Side-chain changes in a minibinder against a Bacillota nucleotide kinase

The target is a nucleotide kinase from Bacillota, or possibly one domain of it: MKVFLTGSKQIGKSTLIQKFIQENQVPYSGYITLPYFENGERIGFYLHSLISLERNDILFSHGKQVVKGVFDDFGVEILEHSNSGLLILDEIGFLERDERKYLDVLIKKIKEYPNVLGVCRKIDISYIEEIKHLPEVIVYDLDHCDFEEVKKSIEALWSMKK

The starting binder has 81 residues: MAELLKETDQLAEKIEKARKEAKKDPKKAREEAKKYFKEYFRLVREFKRIIAKNPIPPQEENEFFWKFKILAEQLWELLNQ

Structure prediction before any mutation:
């Protein structure tokens, strides 16, 4: 199963993933990104590893600045050690665009790993377009697809895997 | 940790109530979002402080971070009403 969610709205995609995992007792690996807010403004983001590593949370943006190399170092570490369960990639966005080692490892991992559930920002960028066109990748756009129908489709795909 | 989970679930309920009323009163929704962001940030900092001293099973830790991610997304939506 290789599924990616996309959509213009911030809400829905992570909720769908969380509900799917919890309701179906899905073993997982990979990462999530979390926004950091201060004074009502989105100040930055951190990368949180869903697998236990020596470090599990690293800030990769603060203000308008990207902390360079976080994806190339920590992101790659997460991907290389994510070798069981459903690979969660929530969210692939714009800020990692210059992390070339990470992007190469990411594309290779999506191609080679059997079960992937990710989120791609709805933007025109080369690696997101590449992911959407990989063999066996199914994309659901929550701008155009019903939440419950997408969740049922993912559940069906998951039940058919071994 | 039980007290922190209770406080996090209480915040989730407050945010959900605010989301249901947001279209009717967007100004109130933005004010509530600012208030709830302060509570959210405190909970995240306290959670990280606790687990740094007393590690918990990875599955439990991830459940908190998923809850935090979802709450942050909801608060961002409310702030931009």
């Amino acid at each position: 199963m290789k599924v990616f969610l996309t959509g213009s709205k911030q809400i829905g995609k992570s909720t769908l993933i969380q509900k799917f995992i919890q309701e179906n007792q899905v073993p997982y690996s990979g990462y999530i990104t979390l926004p950091y807010f201060e004074n009502g403004e989105r100040i930055g983001f951190y990368l949180h590893s869903l697998i236990s590593l020596e470090r599990n949370d690293i800030l990769f943006s603060h203000g308008k600045q990207v902390v360079k190399g976080v994806f190339d170092d920590f992101g790659v570490e997460i991907l290389e050690h994510s070798n069981s369960g459903l690979l969660i990639l929530d969210e692939i966005g714009f800020l990692e665009r210059d992390e070339r080692k990470y992007l190469d490892v990411l594309i290779k991992k999506i191609k080679e790993y059997p079960n992937v559930l990710g989120v791609c920002r709805k933007i025109d960028i080369s690696y997101i377009e590449e992911i959407k066109h990989l063999p066996e990748v199914i994309v659901y756009d929550l701008d155009h697809c019903d939440f419950e129908e997408v969740k049922k489709s993912i559940e069906a795909l998951w039940s058919m895997k071994k | 940790m039980a007290e922190l989970l209770k406080e996090t679930d209480q915040l989730a309920e407050k945010i959900e109530k605010a989301r249901k009323e947001a279209k009717k009163d967007p100004k109130k929704a933005r004010e509530e979002a600012k208030k709830y962001f302060k509570e959210y940030f405190r909970l995240v900092r306290e959670f990280k402080r606790i687990i740094a001293k007393n590690p918990i099973p990875p599955q439990e830790e991830n459940e908190f971070f998923w809850k935090f991610k979802i709450l942050a997304e909801q608060l961002w939506e409310l702030l931009n009403q």

The target site spans strands and helices. It offers nonpolar side chains, including Ile21, Ile32, Leu34, Pro35 and Phe37, alongside the charged Arg42, Asp57 and Asp90. The binder meets it mainly through helix 3. All structures and binding effects described here are computed predictions, not measurements.

Q: The binder's Asn62, in helix 3, lies against target Tyr28 and Leu50 and hydrogen-bonds to Tyr28, His48 and the Leu50 backbone. What does N62E do?

A: It is predicted to destabilize the complex, so the starting design stays. Glutamate keeps the bond to target His48 but loses those to Tyr28 and Leu50. Unlike asparagine, it normally cannot donate a hydrogen bond, which probably matters here.

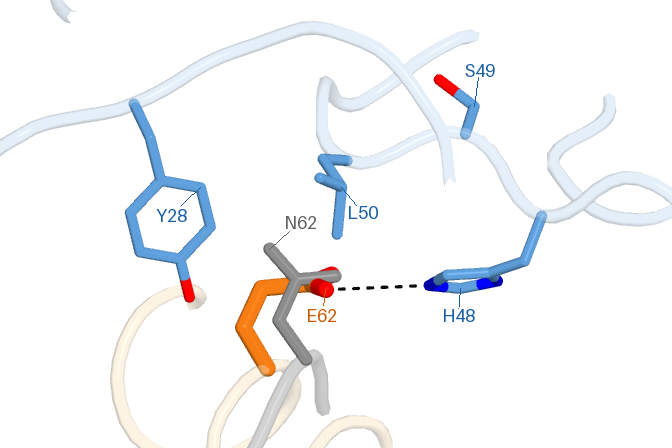
N62E beside target Tyr28, His48 and Leu50, with the old side chain gray, the new one orange and target residues blue. These views use one predicted model apiece and draw its polar contacts as dashes; the discussion ignores those that don't recur across predictions.

Q: Binder Phe65, a helical turn along, rests on target Leu34 and His48. How does F65Y fare?

A: The change is predicted to be beneficial and is kept. Tyr65 retains both contacts, reaches target Tyr46 and hydrogen-bonds to Asp57. The hydroxyl likely adds a polar anchor without spoiling the ring's fit.

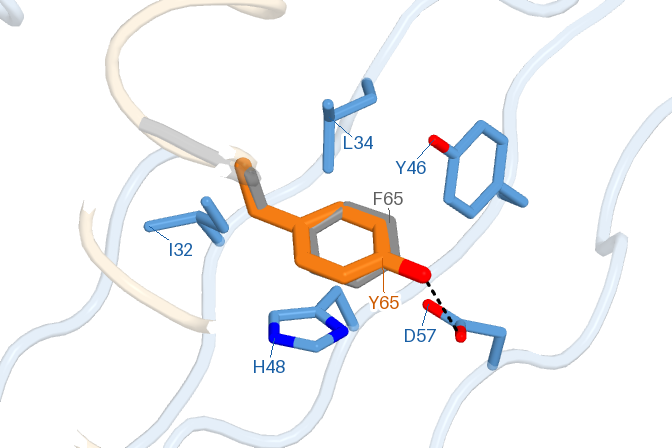
F65Y with target Leu34, Tyr46, His48 and Asp57.

Q: Binder Lys69, in helix 3, contacts target Ser14, Ile32 and Leu34, bonds to the Thr33 backbone and forms a salt bridge with Asp90. What follows from K69F?

A: It is predicted to destabilize the complex greatly, and Lys69 stays. The binder can no longer be placed reliably on the target. Phenylalanine supplies neither a positive charge nor a side-chain donor, a plausible cause.

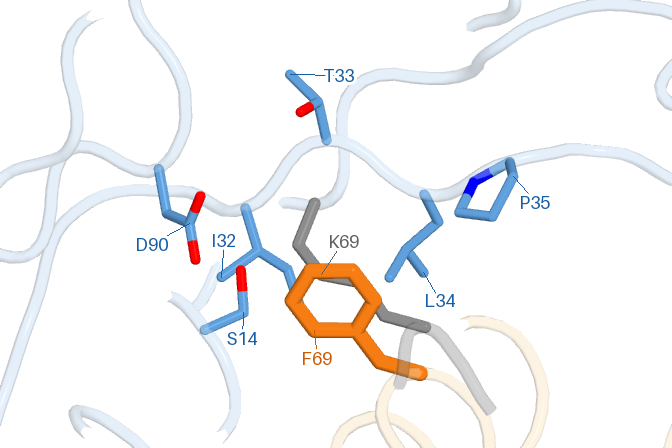
K69F with target Ser14, Thr33, Leu34 and Asp90.

Q: The methyl group of binder Ala72, in helix 3, meets target Pro35 and Phe37. What happens when A72G removes it?

A: The effect is predicted to be neutral, leaving the best design so far unchanged. Gly72 only grazes target Phe37, while contacts appear elsewhere with target Gly40 and Glu41. The methyl seems dispensable.

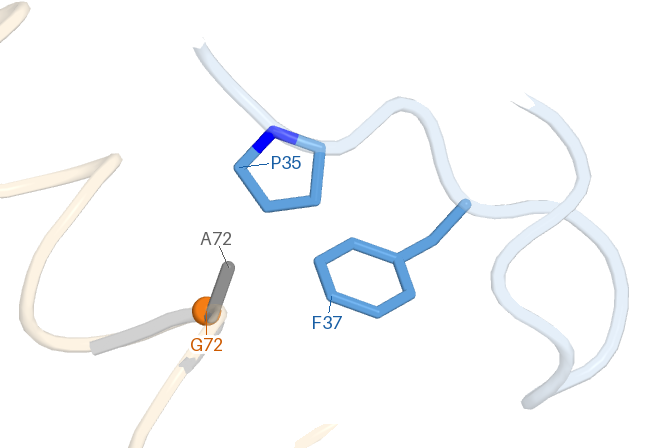
A72G with target Pro35 and Phe37.

Q: The binder's own Phe37, in helix 2, leans on the target's Phe37, while binder Asn62 bonds to target Tyr28, His48 and Leu50. How do F37S and N62M fare together?

A: The pair is predicted to be strongly deleterious and is dropped. No dependable bound arrangement emerges. Serine offers little nonpolar surface and methionine cannot reproduce the amide's bonds, so either could be responsible.

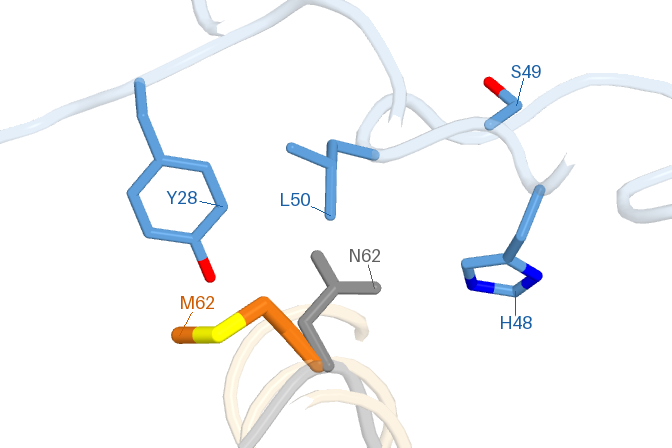
N62M with target Tyr28, His48 and Leu50.

Q: Binder Glu63, in helix 3, only brushes target Gln22. What is the effect of E63A?

A: This design is predicted to destabilize the complex, so Glu63 remains. Ala63 has no consistent target contact, and binder Tyr65 loses its contact with target Tyr46 and its bond to Asp57. The cost may therefore be indirect.

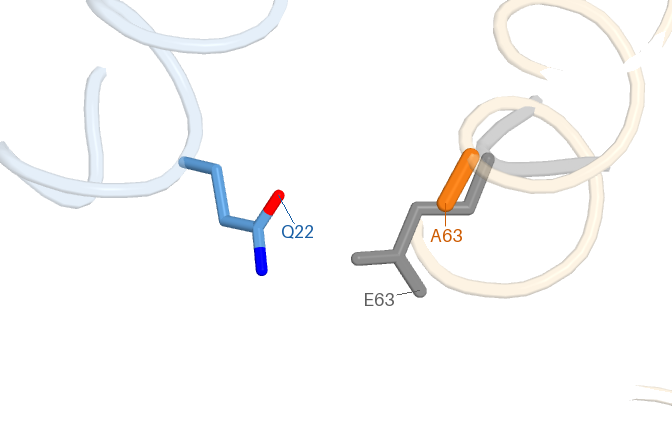
E63A with target Gln22.

Q: E63W replaces that same glutamate near target Gln22, and Y65F removes the hydroxyl bonded to target Asp57. What is their joint effect?

A: Together they are predicted to destabilize the complex markedly, and neither is kept. Trp63 lies against target Gln18 and Gln22, while Phe65 keeps only Leu34 and His48 as partners. Losing the hydroxyl probably contributes, given the F65Y result, but the tryptophan's share is unknown.

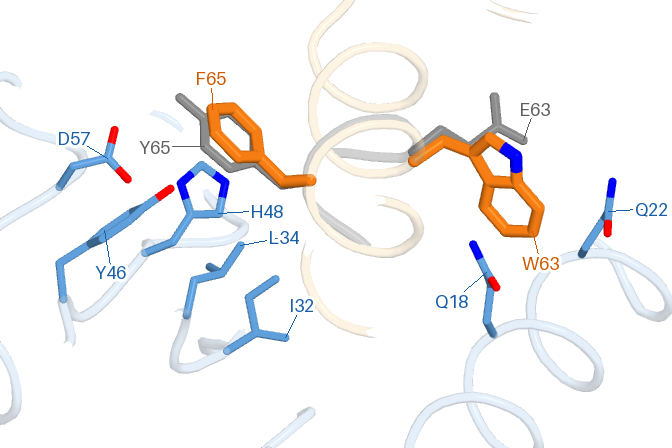
Y65F and E63W with target Gln18, Gln22, Leu34, His48 and Asp57.

Q: Binder Trp76, in helix 3, contacts target Phe37 and Arg42. What happens when W76D accompanies A72G, which removes the methyl beside target Pro35 and Phe37?

A: The combination is predicted to stabilize the complex, and both changes carry forward. Asp76 keeps the tryptophan's partners and forms a salt bridge with target Arg42. Gly72 makes only faint contact, and binder Glu73 now meets target Pro35. Since A72G alone is predicted to be neutral, the new charge pair is the likelier source of the gain.

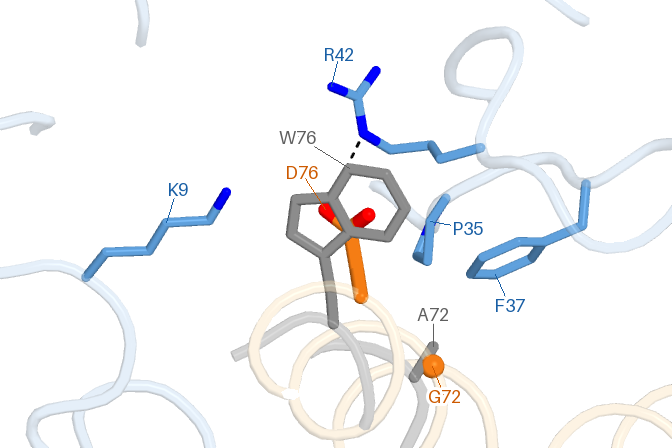
W76D and A72G with target Pro35, Phe37 and Arg42.

Q: N62L replaces the amide bonded to target Tyr28, His48 and Leu50, and D76W replaces the partner of target Arg42. How does this design compare?

A: It is predicted to be strongly deleterious and is set aside. The binder's placement becomes uncertain. Leucine resembles asparagine in size but lacks its polar groups, and tryptophan cannot form a salt bridge, so both losses may count.

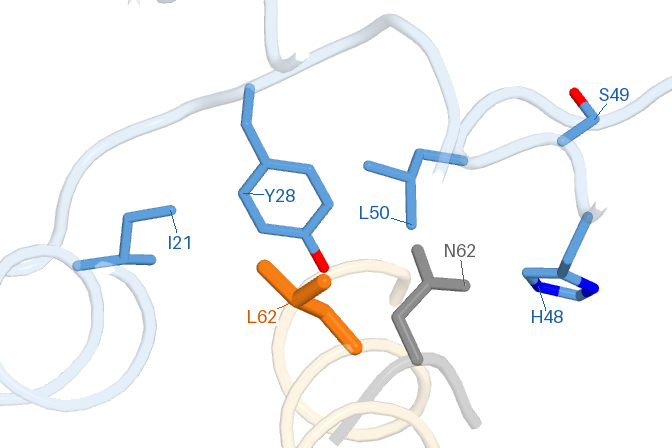
N62L with target Tyr28, His48 and Leu50.

Q: Binder Phe41, in helix 2, grazes target Phe37, and binder Glu77, in helix 3, rests against target Gln10. What do F41L and E77A do?

A: They are predicted to be beneficial and join the best design so far. Leu41 sits more fully against target Phe37, Ala77 still meets target Gln10, and binder Glu73 gains a backbone hydrogen bond with that glutamine. A better leucine fit or alanine's preference for helices could explain the gain; the two are not separated.

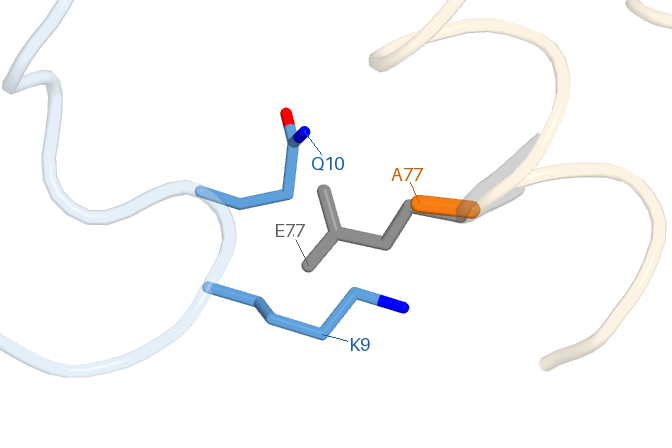
E77A with target Lys9 and Gln10.

Q: Binder Phe68, in helix 3, makes light contact with target Leu34. What comes of F68S?

A: Serine is predicted to destabilize the complex severely, so Phe68 stays. The light contact persists, but binder Lys69 loses target Ile32 while gaining a bond to Thr33, and binder Glu73 loses target Gln10 and Pro35. The ring may support the binder's fold and so position its neighbours.

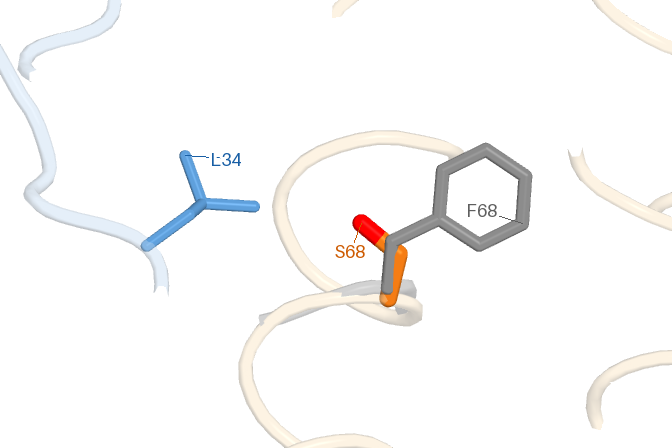
F68S with target Leu34.

Q: Binder Lys69 pairs with target Asp90 beside Ile32, Thr33 and Leu34, and binder Ile70 lies against target Ser14, Thr15 and Gln18. How do K69R and I70L fare?

A: These changes are predicted to be strongly deleterious, and both are discarded. Arg69 keeps the salt bridge and adds hydrogen bonds but loses target Ile32, while Leu70 merely skims target Thr15. Binder Tyr65 also loses packing. Altered side-chain shape may outweigh the extra bonds, though neither change can be blamed alone.

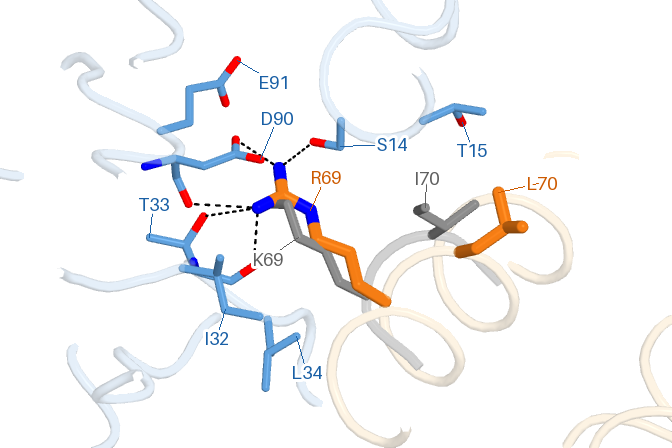
K69R and I70L with target Ser14, Thr15, Ile32, Thr33 and Asp90.

Q: Binder Tyr40, in helix 2, presses against target Phe37. What does the larger ring of Y40W bring?

A: It is predicted to destabilize the complex greatly and is not adopted. Trp40 still meets target Phe37, and binder Tyr65 loses target Tyr46. These small differences do not explain so large an effect.

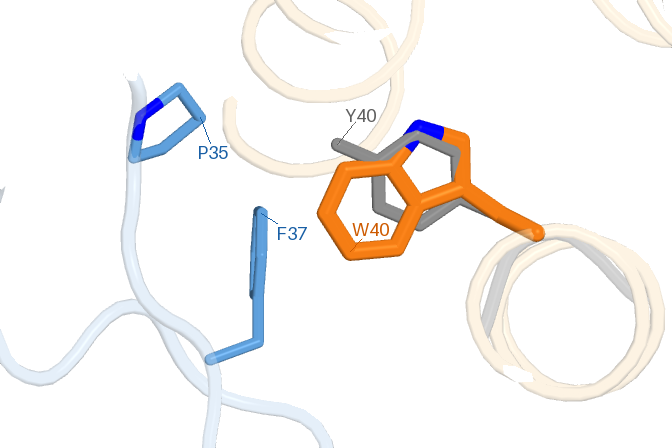
Y40W with target Pro35 and Phe37.

Q: What if Y40K replaces that tyrosine beside target Phe37 with a flexible, charged chain?

A: Lysine too is predicted to be strongly deleterious, so Tyr40 remains. Lys40 hardly reaches target Phe37, and binder Glu73 loses target Pro35. Taken with Y40W, this suggests that the position suits tyrosine's particular size and shape.

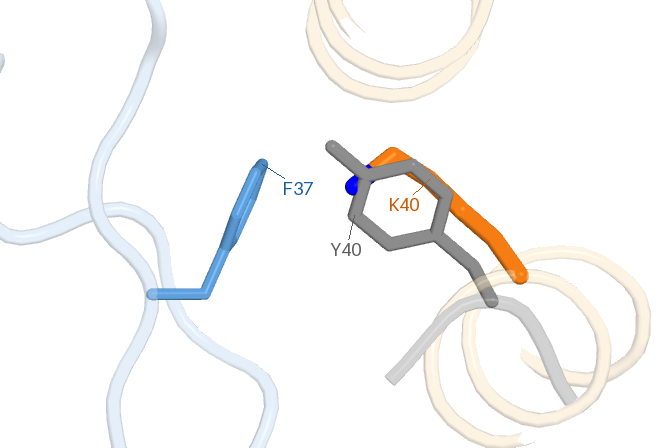
Y40K with target Phe37.

Q: Binder Arg19, in helix 1, has a glancing contact with target Gln10. How does R19L compare?

A: The change is predicted to be neutral and is not carried forward. Leu19 touches the same glutamine just as lightly, suggesting that this position contributes little in this design.

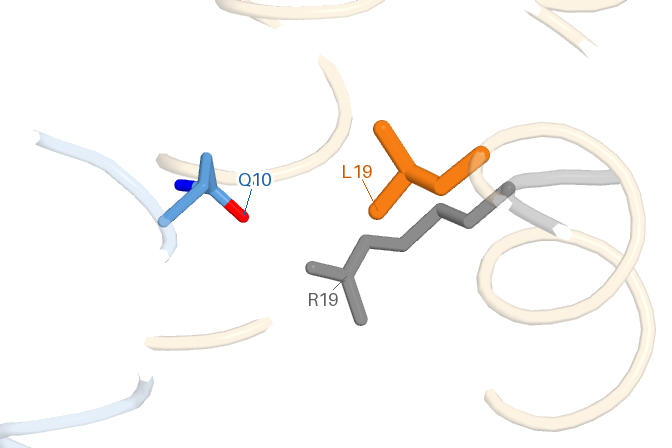
R19L with target Gln10.

Q: The binder's Phe37 now contacts target Phe37 and Gly40. What is the result of F37L?

A: Leucine is predicted to stabilize the complex and is retained. It keeps both contacts, while binder Arg19 gains a hydrogen bond to target Gln10 and binder Tyr65 loses target Tyr46. A smaller nonpolar side chain may let the binder settle differently, though the local contacts give no clear reason.

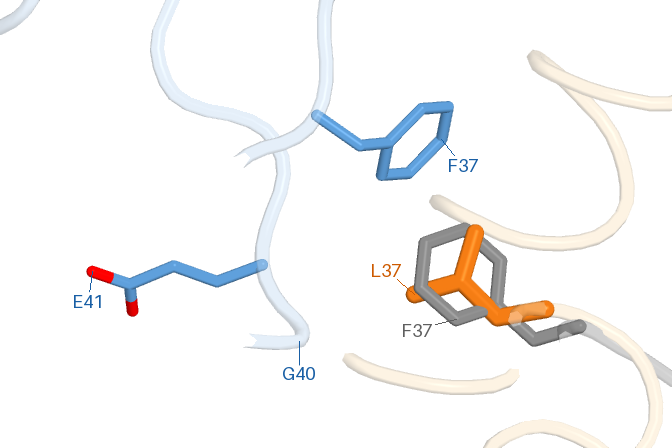
Binder change F37L with target Phe37, Gly40 and Glu41.

Q: Binder Lys48, in helix 2, brushes target Tyr46 and Asp57, and binder Leu79, in helix 3, skims target Phe37 and Gly40. What do K48N and L79H do?

A: The pair is predicted to be deleterious and is left out. Asn48 makes no lasting target contact, His79 grazes only target Gly40, and binder Arg19 loses its bond to target Gln10. Removing a positive charge near target Asp57, or nonpolar surface near target Phe37, could account for this.

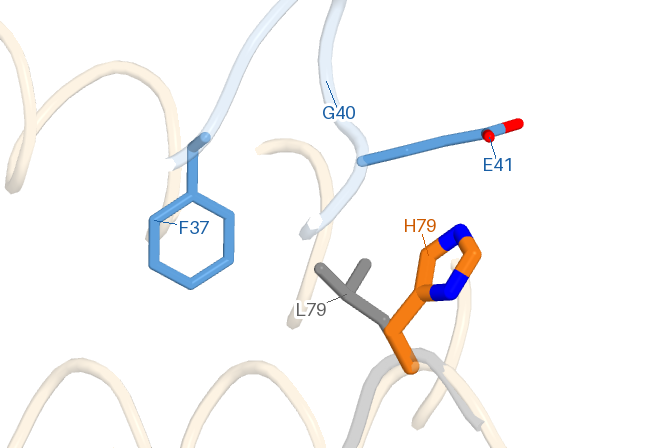
L79H with target Phe37, Gly40 and Glu41.

Q: In helix 3, binder Glu73 meets target Pro35 and has a backbone bond with target Gln10, which binder Gln74 lightly touches. What follows from E73F with Q74T?

A: The result is predicted to be neutral, so the best design so far stands. Phe73 lies against target Leu34, Pro35 and Phe45, Thr74 bonds to target Gln10, and binder Lys48 pairs with target Asp57. However, target Tyr28 loses its bond to binder Asn62 and its contact with binder Trp66, and binder Arg19 loses its bond to Gln10. Gains and losses may cancel.

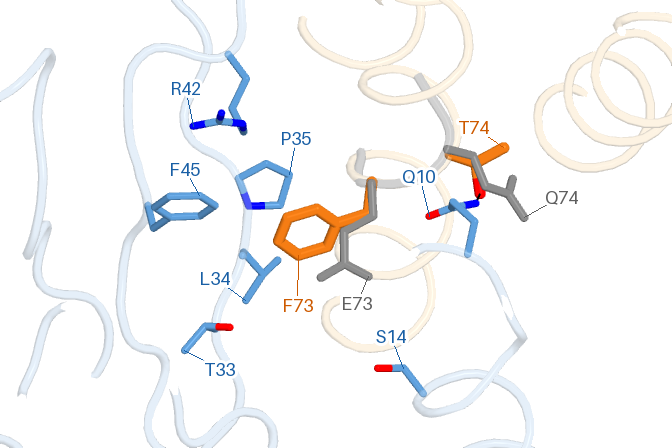
E73F and Q74T with target Gln10, Leu34, Pro35 and Phe45.

The best design overall carries F37L, F41L, F65Y, A72G, W76D and E77A, which together are predicted to stabilize the complex greatly relative to the start. Its sequence is: MAELLKETDQLAEKIEKARKEAKKDPKKAREEAKKYLKEYLRLVREFKRIIAKNPIPPQEENEFYWKFKILGEQLDALLNQ

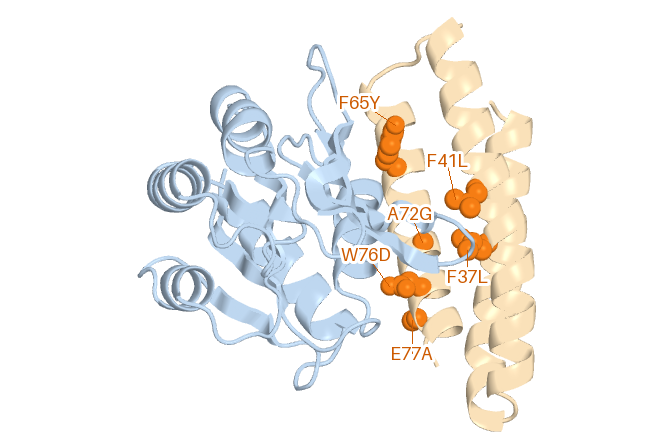
The final complex, with the target pale blue, the binder pale orange and side chains that differ from the start as orange spheres.

Against this target, the predictions favor a binder whose helix 3 carries well-matched polar groups: an amide at 62 for target Tyr28, His48 and the Leu50 backbone, tyrosine at 65 for target Asp57, lysine at 69 for target Asp90, and aspartate at 76 for target Arg42. Among these, binder Trp66 covers a nonpolar patch including target Ile17, Ile21, Ile32 and Ile88, although no change tests it, and binder Ile70 lies along the target's helix.

Around the target's Phe37, they favor leucines at binder positions 37 and 41 and tyrosine at 40, with the evidence for Leu41 tied to Ala77. Binder position 72 tolerates alanine or glycine. The predictions argue against replacing binder Tyr40, Asn62 or Lys69 with the alternatives tried, and against trimming binder Glu63 or Phe68 simply because they make little contact with the target.